# Nanobody design against yeast small glutamine-rich tetratricopeptide repeat-containing protein 2

The target was small glutamine-rich tetratricopeptide repeat-containing protein 2 from Saccharomyces cerevisiae.

Target sequence: MAHHHHHHVDDDDMMSASKEEIAALIVNYFSSIVEKKEISEDGADSLNVAMDCISEAFGFEREAVSGILGKSEFKGQHLADILNSASRVPES

Starting nanobody, numbered sequentially rather than by an antibody scheme: EVQLQASGGGLVQAGGSLRLSCAASRSLDRFYRAGWYRQAPGKQRELVASIILRRMKFYPDSVKGRFAISRDNAENTVYLQMNSLKPEDTAVYYCNTRDYSGRSFWGQGTQVTVSS

Backbone model:
Amino acid sequence: MAHHHHHHVDDDDMMSASKEEIAALIVNYFSSIVEKKEISEDGADSLNVAMDCISEAFGFEREAVSGILGKSEFKGQHLADILNSASRVPES
Amino acid sequence: EVQLQASGGGLVQAGGSLRLSCAASRSLDRFYRAGWYRQAPGKQRELVASIILRRMKFYPDSVKGRFAISRDNAENTVYLQMNSLKPEDTAVYYCNTRDYSGRSFWGQGTQVTVSS
């Protein structure tokens, strides 16, 4: 009679980033690249399409990204900053 | 310089159908995305259908299987076919397009009223 069959809520607050939060971080990063003009004009066109495709695949609009991230442990963070911090972790 | 004209709204009984049209003043090839949104009084505007390029369609669960978006590049028109309409579908419906630079363009709303 284990309670194990009632545990699988894979997108709740179980200490891991949800797929939606990860997708929002990716979209937020791309939006930043386009906004700051850090990519070619053709690249920006591609990223605009990609941002909408990614957002809709995960059930949100790209304009909702700030709201999604504002409710998460990643609020105020950009993906690049998170990855740069992780890449400096000394190995044991 | 891009104008969108939404039409086809009206009063319909529950279970009925309507087809909304959104005519663009420029070729639809300039836009990679078109969408239909609705806003009921006192509610936030919500997406009810989108189409990216000519193939990738998205619908929220509330309308999936009942609504269908399409685009006709020859007529420069985006359509929303609404079937099995319910009173909760009552809203002002807006069309939207997005060009490759990320600019959005909005049409005027068209009222849809579904009586019970």
């Amino acid at each position: 009679m284990a309670h194990h069959h009632h545990h699988h809520v894979d997108d709740d607050d179980m200490m891991s980033a949800s797929k939606e939060e990860i997708a929002a971080l990716i979209v937020n990063y791309f939006s930043s690249i386009v906004e700051k003009k850090e990519i070619s004009e053709d690249g920006a066109d591609s990223l605009n399409v990609a941002m909408d495709c990614i957002s809709e695949a995960f059930g949100f609009e790209r304009e909702a990204v700030s709201g999604i991230l504002g409710k998460s442990e990643f609020k105020g963070q950009h993906l690049a900053d998170i990855l740069n911090s992780a890449s400096r972790v000394p190995e044991s | 310089e891009v104008q969108l004209q939404a039409s086809g709204g009206g009063l319909v009984q529950a279970g009925g159908s309507l087809r909304l049209s959104c005519a663009a003043s420029r070729s639809l090839d300039r836009f990679y995305r078109a969408g239909w949104y609705r806003q009921a009084p006192g509610k936030q505007r919500e997406l009810v259908a989108s189409i990216i390029l000519r193939r990738m369609k998205f619908y929220p669960d509330s309308v999936k299987g009942r609504f269908a978006i399409s685009r006709d590049n020859a007529e420069n028109t985006v359509y929303l076919q609404m079937n099995s309409l319910k009173p909760e579908d009552t809203a002002v419906y807006y069309c939207n397009t997005r060009d490759y630079s990320g600019r959005s363009f909005w049409g005027q709303g068209t009222q849809v009223t579904v009586s019970s």

None of these binders was made or assayed, so every structure and binding effect is a prediction.

## 1. S50R and R98A

The model suggested that S50R with R98A left affinity far below that of the baseline, the starting design. The binder's Ser50, in CDR2, had hydrogen-bonded to target Glu56, while Arg98, in CDR3, had formed salt bridges with target Asp52 and Glu63. The candidate could not be placed reliably on the target. Alanine cannot make those bridges, and arginine may have been too bulky at position 50, but the two effects could not be separated.

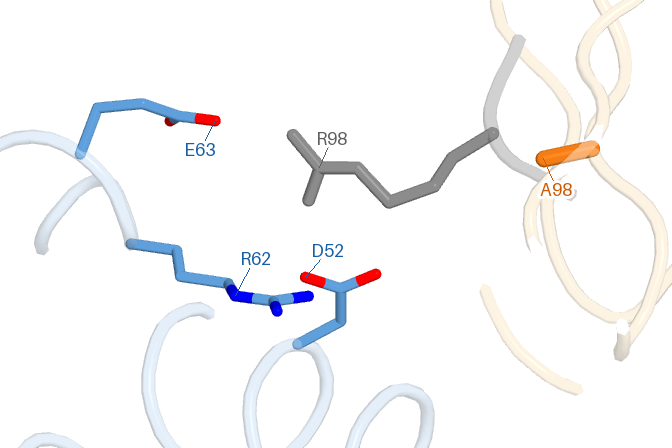
R98A near target Asp52, Arg62 and Glu63, with the old side chain in gray, the new one in orange and target residues in blue. Only one of the repeated predictions is pictured each time, with dashes for its possible hydrogen bonds; the description keeps to bonds found in a majority of the models.

## 2. Y32F and Y100K

With Y32F and Y100K, predicted binding was much poorer. Tyr32, in CDR1, had rested against target Asn48, Val49 and Asp52 and hydrogen-bonded to Asp52, Arg62 and the Asn48 backbone. Tyr100, in CDR3, had covered target Asp45 and Val49. No dependable complex emerged, and the loss of either the Tyr32 hydroxyl or the Tyr100 ring could have been responsible.

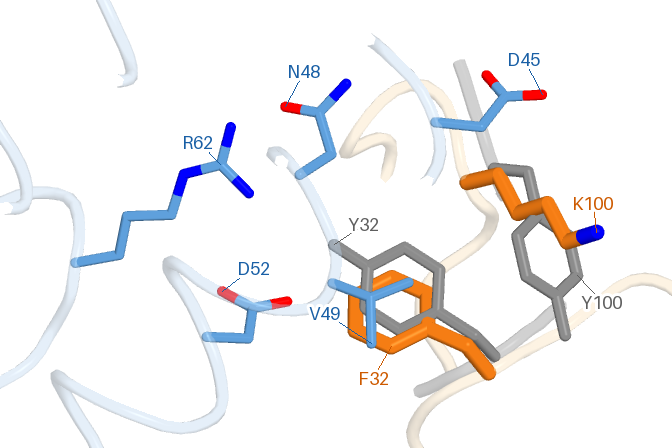
Y32F and Y100K beside target Asp45, Asn48, Val49, Asp52 and Arg62.

## 3. R33K

The R33K variant looked neither better nor worse than the baseline in the model. Arg33, in CDR1, had touched target Asp52 and formed a salt bridge with Glu56. Lysine kept both contacts and added a bridge to Asp52, suggesting that either positive side chain suited this acidic patch. The baseline kept arginine.

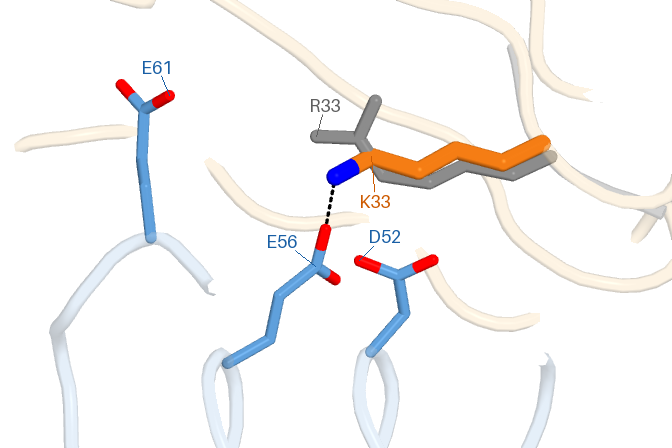
R33K with target Asp52, Glu56 and Glu61.

## 4. S101G

The S101G change seemed to do little to predicted binding. This CDR3 position only grazed target Asn48, as either serine or glycine, so the hydroxyl apparently contributed little. The mutation was not kept.

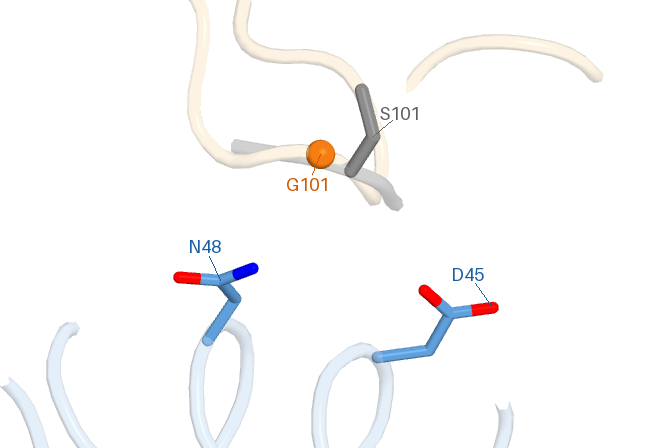
S101G near target Asp45 and Asn48.

## 5. F58L and G102N

F58L with G102N probably improved binding, according to the model. In CDR2, Leu58 kept the phenylalanine's contacts with target Glu56 and Gly59 and also reached Phe60, in the target's loop. In CDR3, where glycine had only brushed target Asn48, Asn102 settled against it and hydrogen-bonded to Arg62.

Neighboring contacts shifted too. The binder's Arg33 and Ile52 gained contact with Glu56, and Arg33 gained a salt bridge to Glu61 but no longer lay against Asp52. Tyr32 lost its bond to the Asn48 backbone, and Tyr100 drew away from Asp45. Neither mutation could be credited alone, and both entered the baseline.

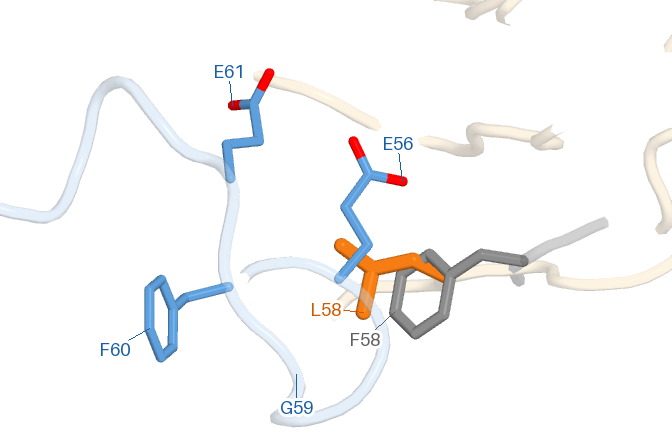
F58L against target Glu56, Gly59, Phe60 and Glu61.

## 6. Y32L

Introducing Y32L sharply decreased predicted affinity. The baseline's Tyr32 lay against target Val49 and Asp52 and hydrogen-bonded to Asp52. With leucine, the model found no convincing binding position. Hydrophobic bulk was apparently no substitute for a ring tipped with a hydroxyl.

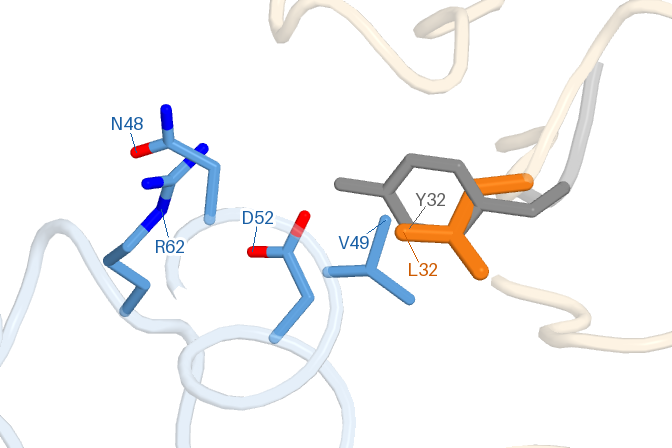
Y32L laid onto the earlier design's pose, with target Asn48, Val49, Asp52 and Arg62.

## 7. Y32P and S101N

The model suggested that Y32P with S101N left affinity far lower than before, and the complex was uncertain. Proline could not reproduce the tyrosine's hydrogen bond to target Asp52 and may have distorted CDR1. Ser101 had only skimmed target Asp45, making position 32 the likelier cause, though not an isolated one.

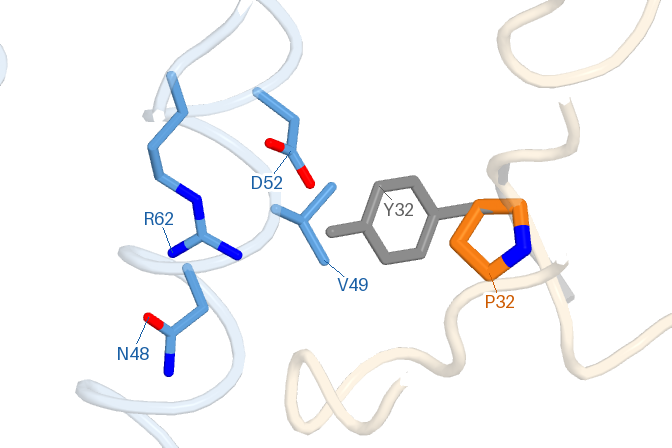
Y32P superimposed on the earlier design's pose, near target Asn48, Val49, Asp52 and Arg62.

## 8. L58N

With L58N, binding was expected to be much poorer. Leu58 had nestled against target Glu56, Gly59 and Phe60, whereas the asparagine candidate had no reliable placement. The two side chains are similar in size, so the site probably needed leucine's nonpolar surface.

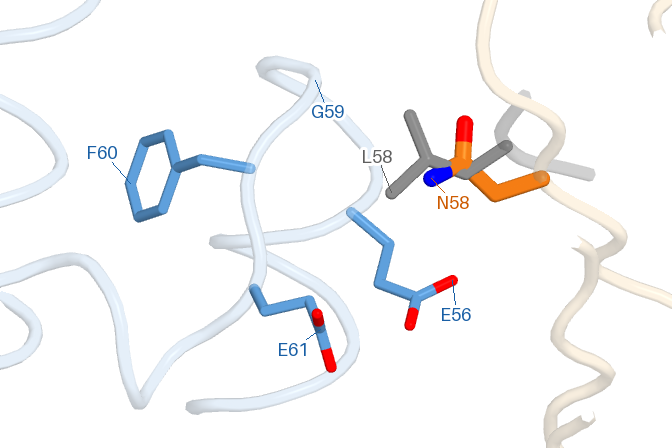
L58N beside target Glu56, Gly59, Phe60 and Glu61.

## 9. L53F

The L53F variant looked like a better binder than the baseline in the model. Leu53, in CDR2, had made no consistent contact, but phenylalanine reached Cys53 on the target's helix. The larger ring plausibly covered a nonpolar spot that leucine had missed. Although the binder's Arg33 lost some close contact with target Glu56, this candidate became the baseline.

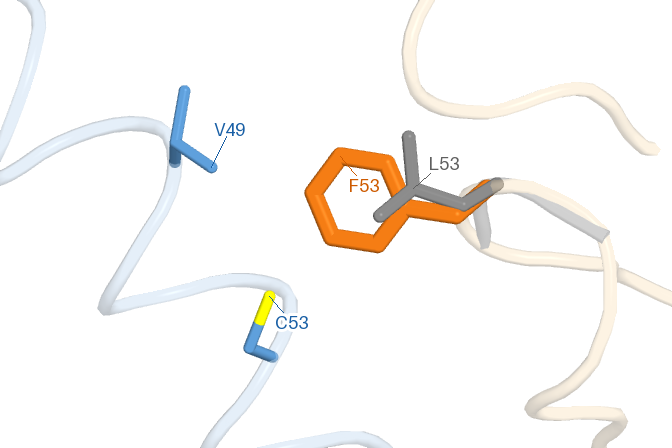
L53F near target Val49 and Cys53.

## 10. L58Y

The L58Y change seemed to hurt predicted binding badly. Tyrosine still touched target Glu56 and Gly59 and added a hydrogen bond to the Gly59 backbone, but it lost Phe60. Target Glu61 also lost its salt bridge to the binder's Arg33 and its hydrogen bond to framework Tyr37. The larger side chain may have shifted the fit against the loop, with one new bond costing more than it returned.

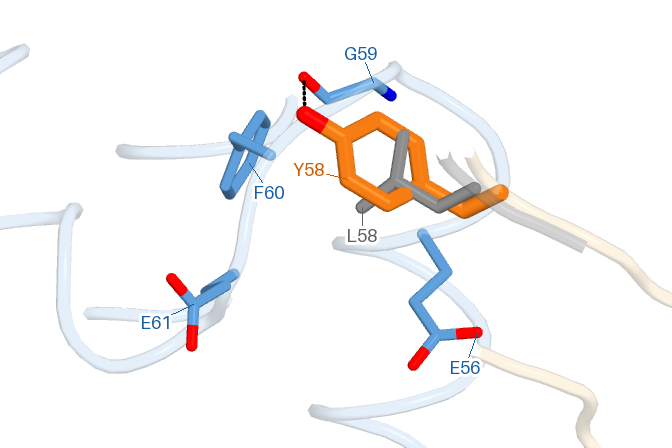
L58Y against target Glu56, Gly59, Phe60 and Glu61.

## 11. F53I and L58I

F53I with L58I probably impaired binding severely, by the model's estimate, and yielded no trustworthy complex. The pair removed the ring that met target Cys53 and reshaped the side chain facing Glu56, Gly59 and Phe60. Isoleucine is hydrophobic but branches close to the backbone, which could have spoiled the fit at either site.

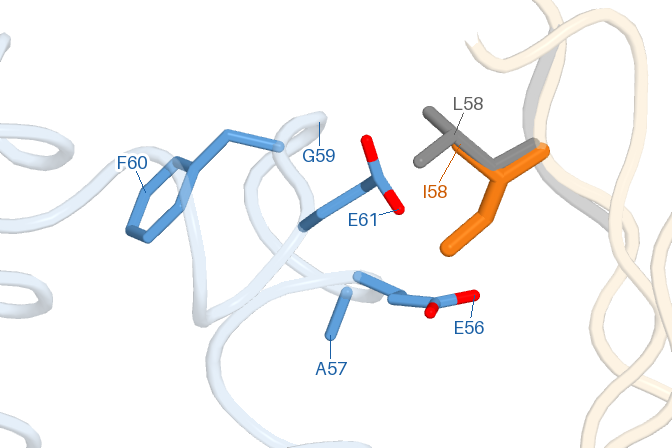
L58I laid onto the earlier design's pose, with target Glu56, Ala57, Gly59, Phe60 and Glu61.

## 12. Y32K

Introducing Y32K greatly decreased predicted affinity and left the binding position unresolved. Lysine might in principle have paired with target Asp52, but it lacked the flat ring that tyrosine set against Val49 and Asp52. As with leucine, supplying only part of tyrosine's chemistry appeared insufficient.

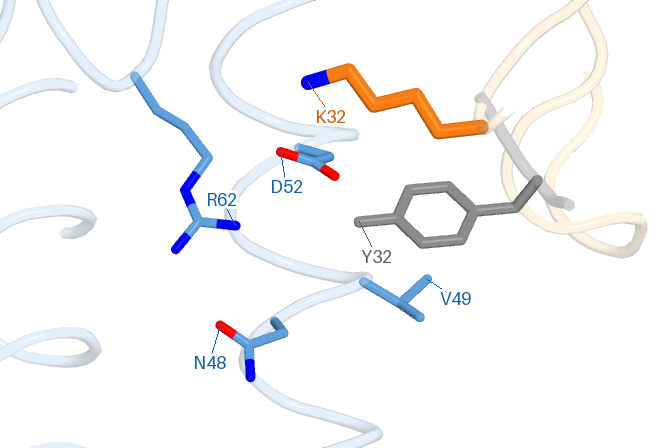
Y32K near target Asn48, Val49, Asp52 and Arg62.

## 13. S50D

The model suggested that S50D left affinity far lower than before, with no credible docked arrangement. Ser50 had hydrogen-bonded to target Glu56, and aspartate would put a negative charge beside that carboxylate. Repulsion was a plausible cause. Since the earlier Arg50 candidate also fared badly, albeit with a second mutation, the position may need to stay small and neutral.

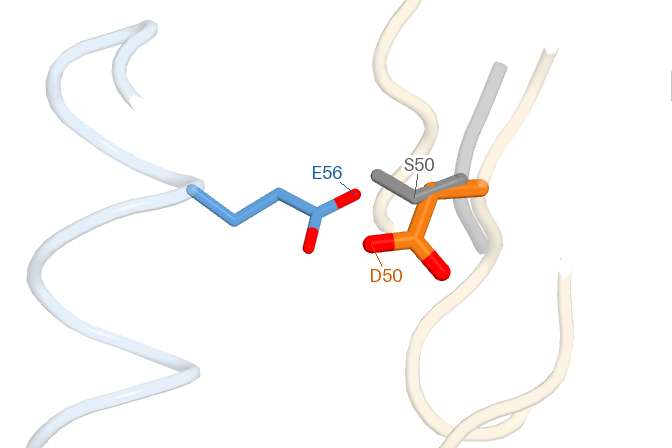
S50D beside target Glu56.

## 14. L58I and R98K

With L58I and R98K, computed binding was much poorer, and the complex was poorly defined. Lysine kept the charge of Arg98, but its shorter reach and single amino group may not have spanned target Asp52 and Glu63. Isoleucine again replaced the leucine facing the target's loop, so neither mutation could be blamed alone.

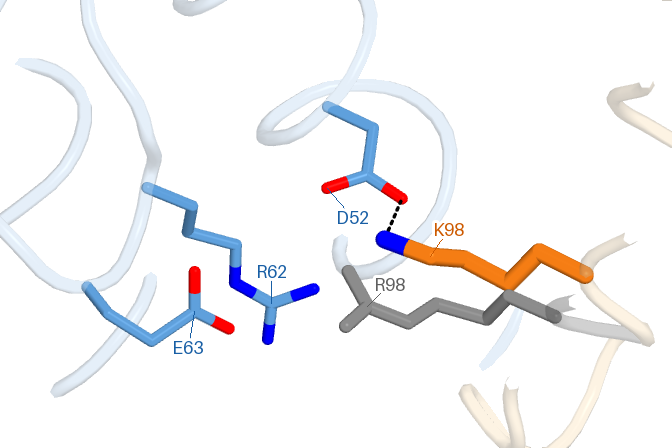
R98K with target Asp52, Arg62 and Glu63.

## 15. F53L and Y100R

The candidate carrying F53L and Y100R looked like a far worse binder in the model, which could not position it with confidence. Reverting to Leu53 gave up the ring that touched target Cys53, but earlier leucine designs had formed defined complexes. That cast suspicion on Y100R, although Tyr100's faint contacts with target Asp45 and Val49 did not explain so large a drop.

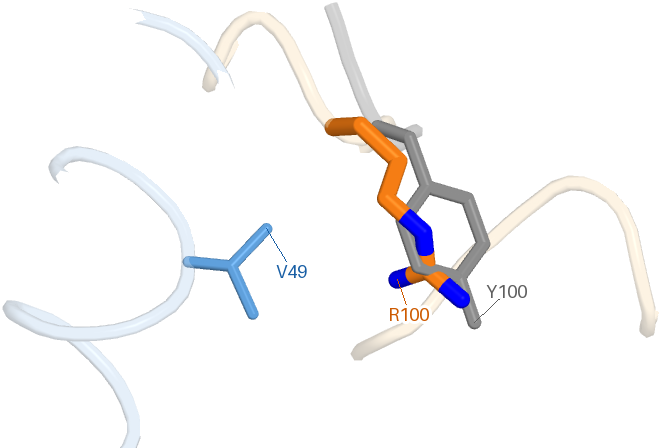
Y100R superimposed on the earlier design's pose, near target Val49.

## 16. R55D and M56Q

The R55D and M56Q changes together seemed to help predicted binding. In CDR2, Met56 had leaned on target Cys53 and Ala57, whereas Gln56 hydrogen-bonded to the Cys53 backbone. Position 55 had no lasting target contact as either arginine or aspartate. The new bond offered a possible explanation, but an indirect effect of the charge reversal could not be excluded. Both mutations entered the baseline.

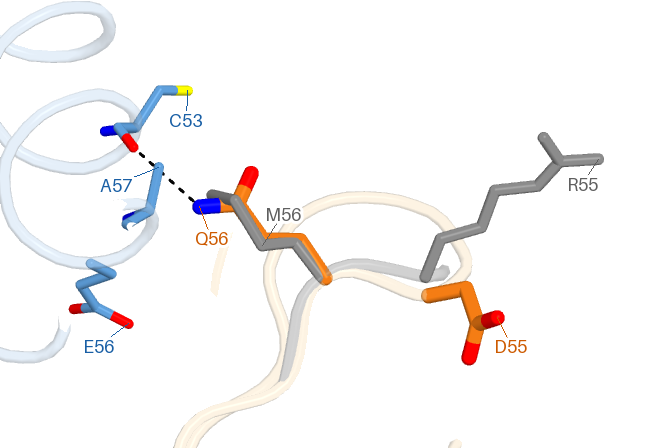
M56Q and R55D with target Cys53, Glu56 and Ala57.

## 17. Y100R and S101W

Y100R with S101W probably weakened binding greatly, according to the model, and produced no stable placement. Tyr100 had only lightly touched target Asp45 and Val49, and Ser101 had grazed Asp45, so lost contacts explained little. Tryptophan may have crowded the site. Every candidate replacing Tyr100 also carried a second mutation, so a role for it in shaping CDR3 remained a conjecture.

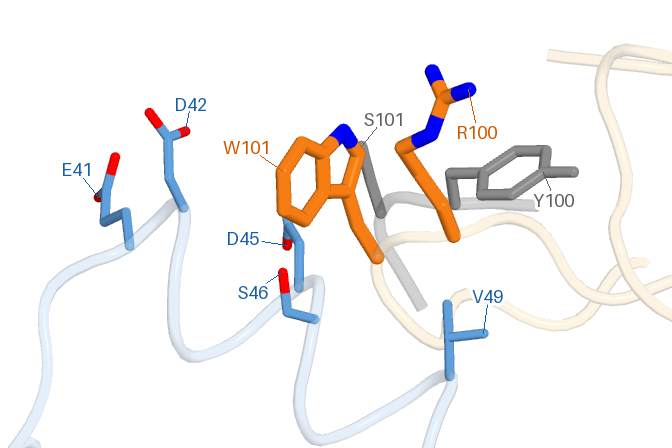
Y100R and S101W laid onto the earlier design's pose, with target Glu41, Asp42, Asp45, Ser46 and Val49.

## The best design and what the target wants

The best design was candidate 16, carrying L53F, R55D, M56Q, F58L and G102N. It had a confidently modelled interface and was predicted to bind far better than the starting nanobody.

Final sequence: EVQLQASGGGLVQAGGSLRLSCAASRSLDRFYRAGWYRQAPGKQRELVASIIFRDQKLYPDSVKGRFAISRDNAENTVYLQMNSLKPEDTAVYYCNTRDYSNRSFWGQGTQVTVSS

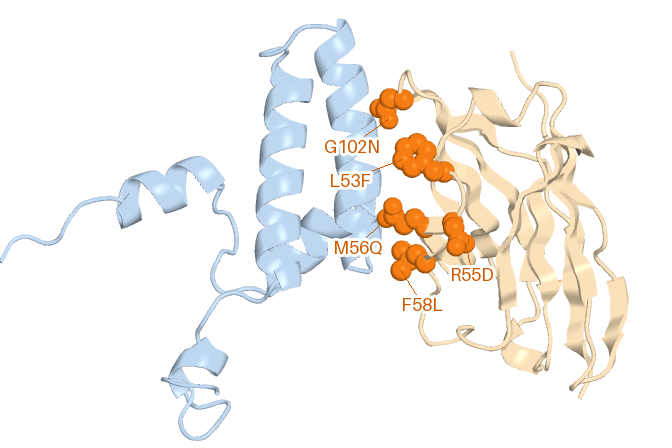
The final complex, with the target in pale blue, the binder in pale orange and side chains that differ from the start as orange spheres.

The predictions favored meeting the target's acidic residues with well-placed positive charges and hydrogen-bond donors. The binder's Arg33 bridged target Glu56 and Glu61, and lysine was comparable there in the starting design. Arg98 bridged target Asp52 and Glu63 despite lying near the like-charged Arg62. Small, neutral Ser50 bonded to target Glu56, while framework Tyr37 and Leu47 met Glu61. Tyr32, combining a ring against target Val49 with a hydrogen bond to Asp52, had no successful substitute.

Around target Cys53 and the following loop, the predictions favored closely fitted nonpolar side chains: Ile52, an aromatic ring at 53 and leucine at 58. Phe53 was the only gain traced to a single mutation. The amides Gln56 and Asn102 added hydrogen bonds to the target's Cys53 backbone and Arg62, respectively, though each arrived with another mutation.

The predictions argued against replacing Tyr32, placing an acid at 50, or putting asparagine or tyrosine at 58. Evidence against isoleucine at 58 and against changing Arg98 or Tyr100 came only from paired mutations. Although the site was acidic, no candidate that put a new positive charge at 32, 50 or 100 improved predicted binding.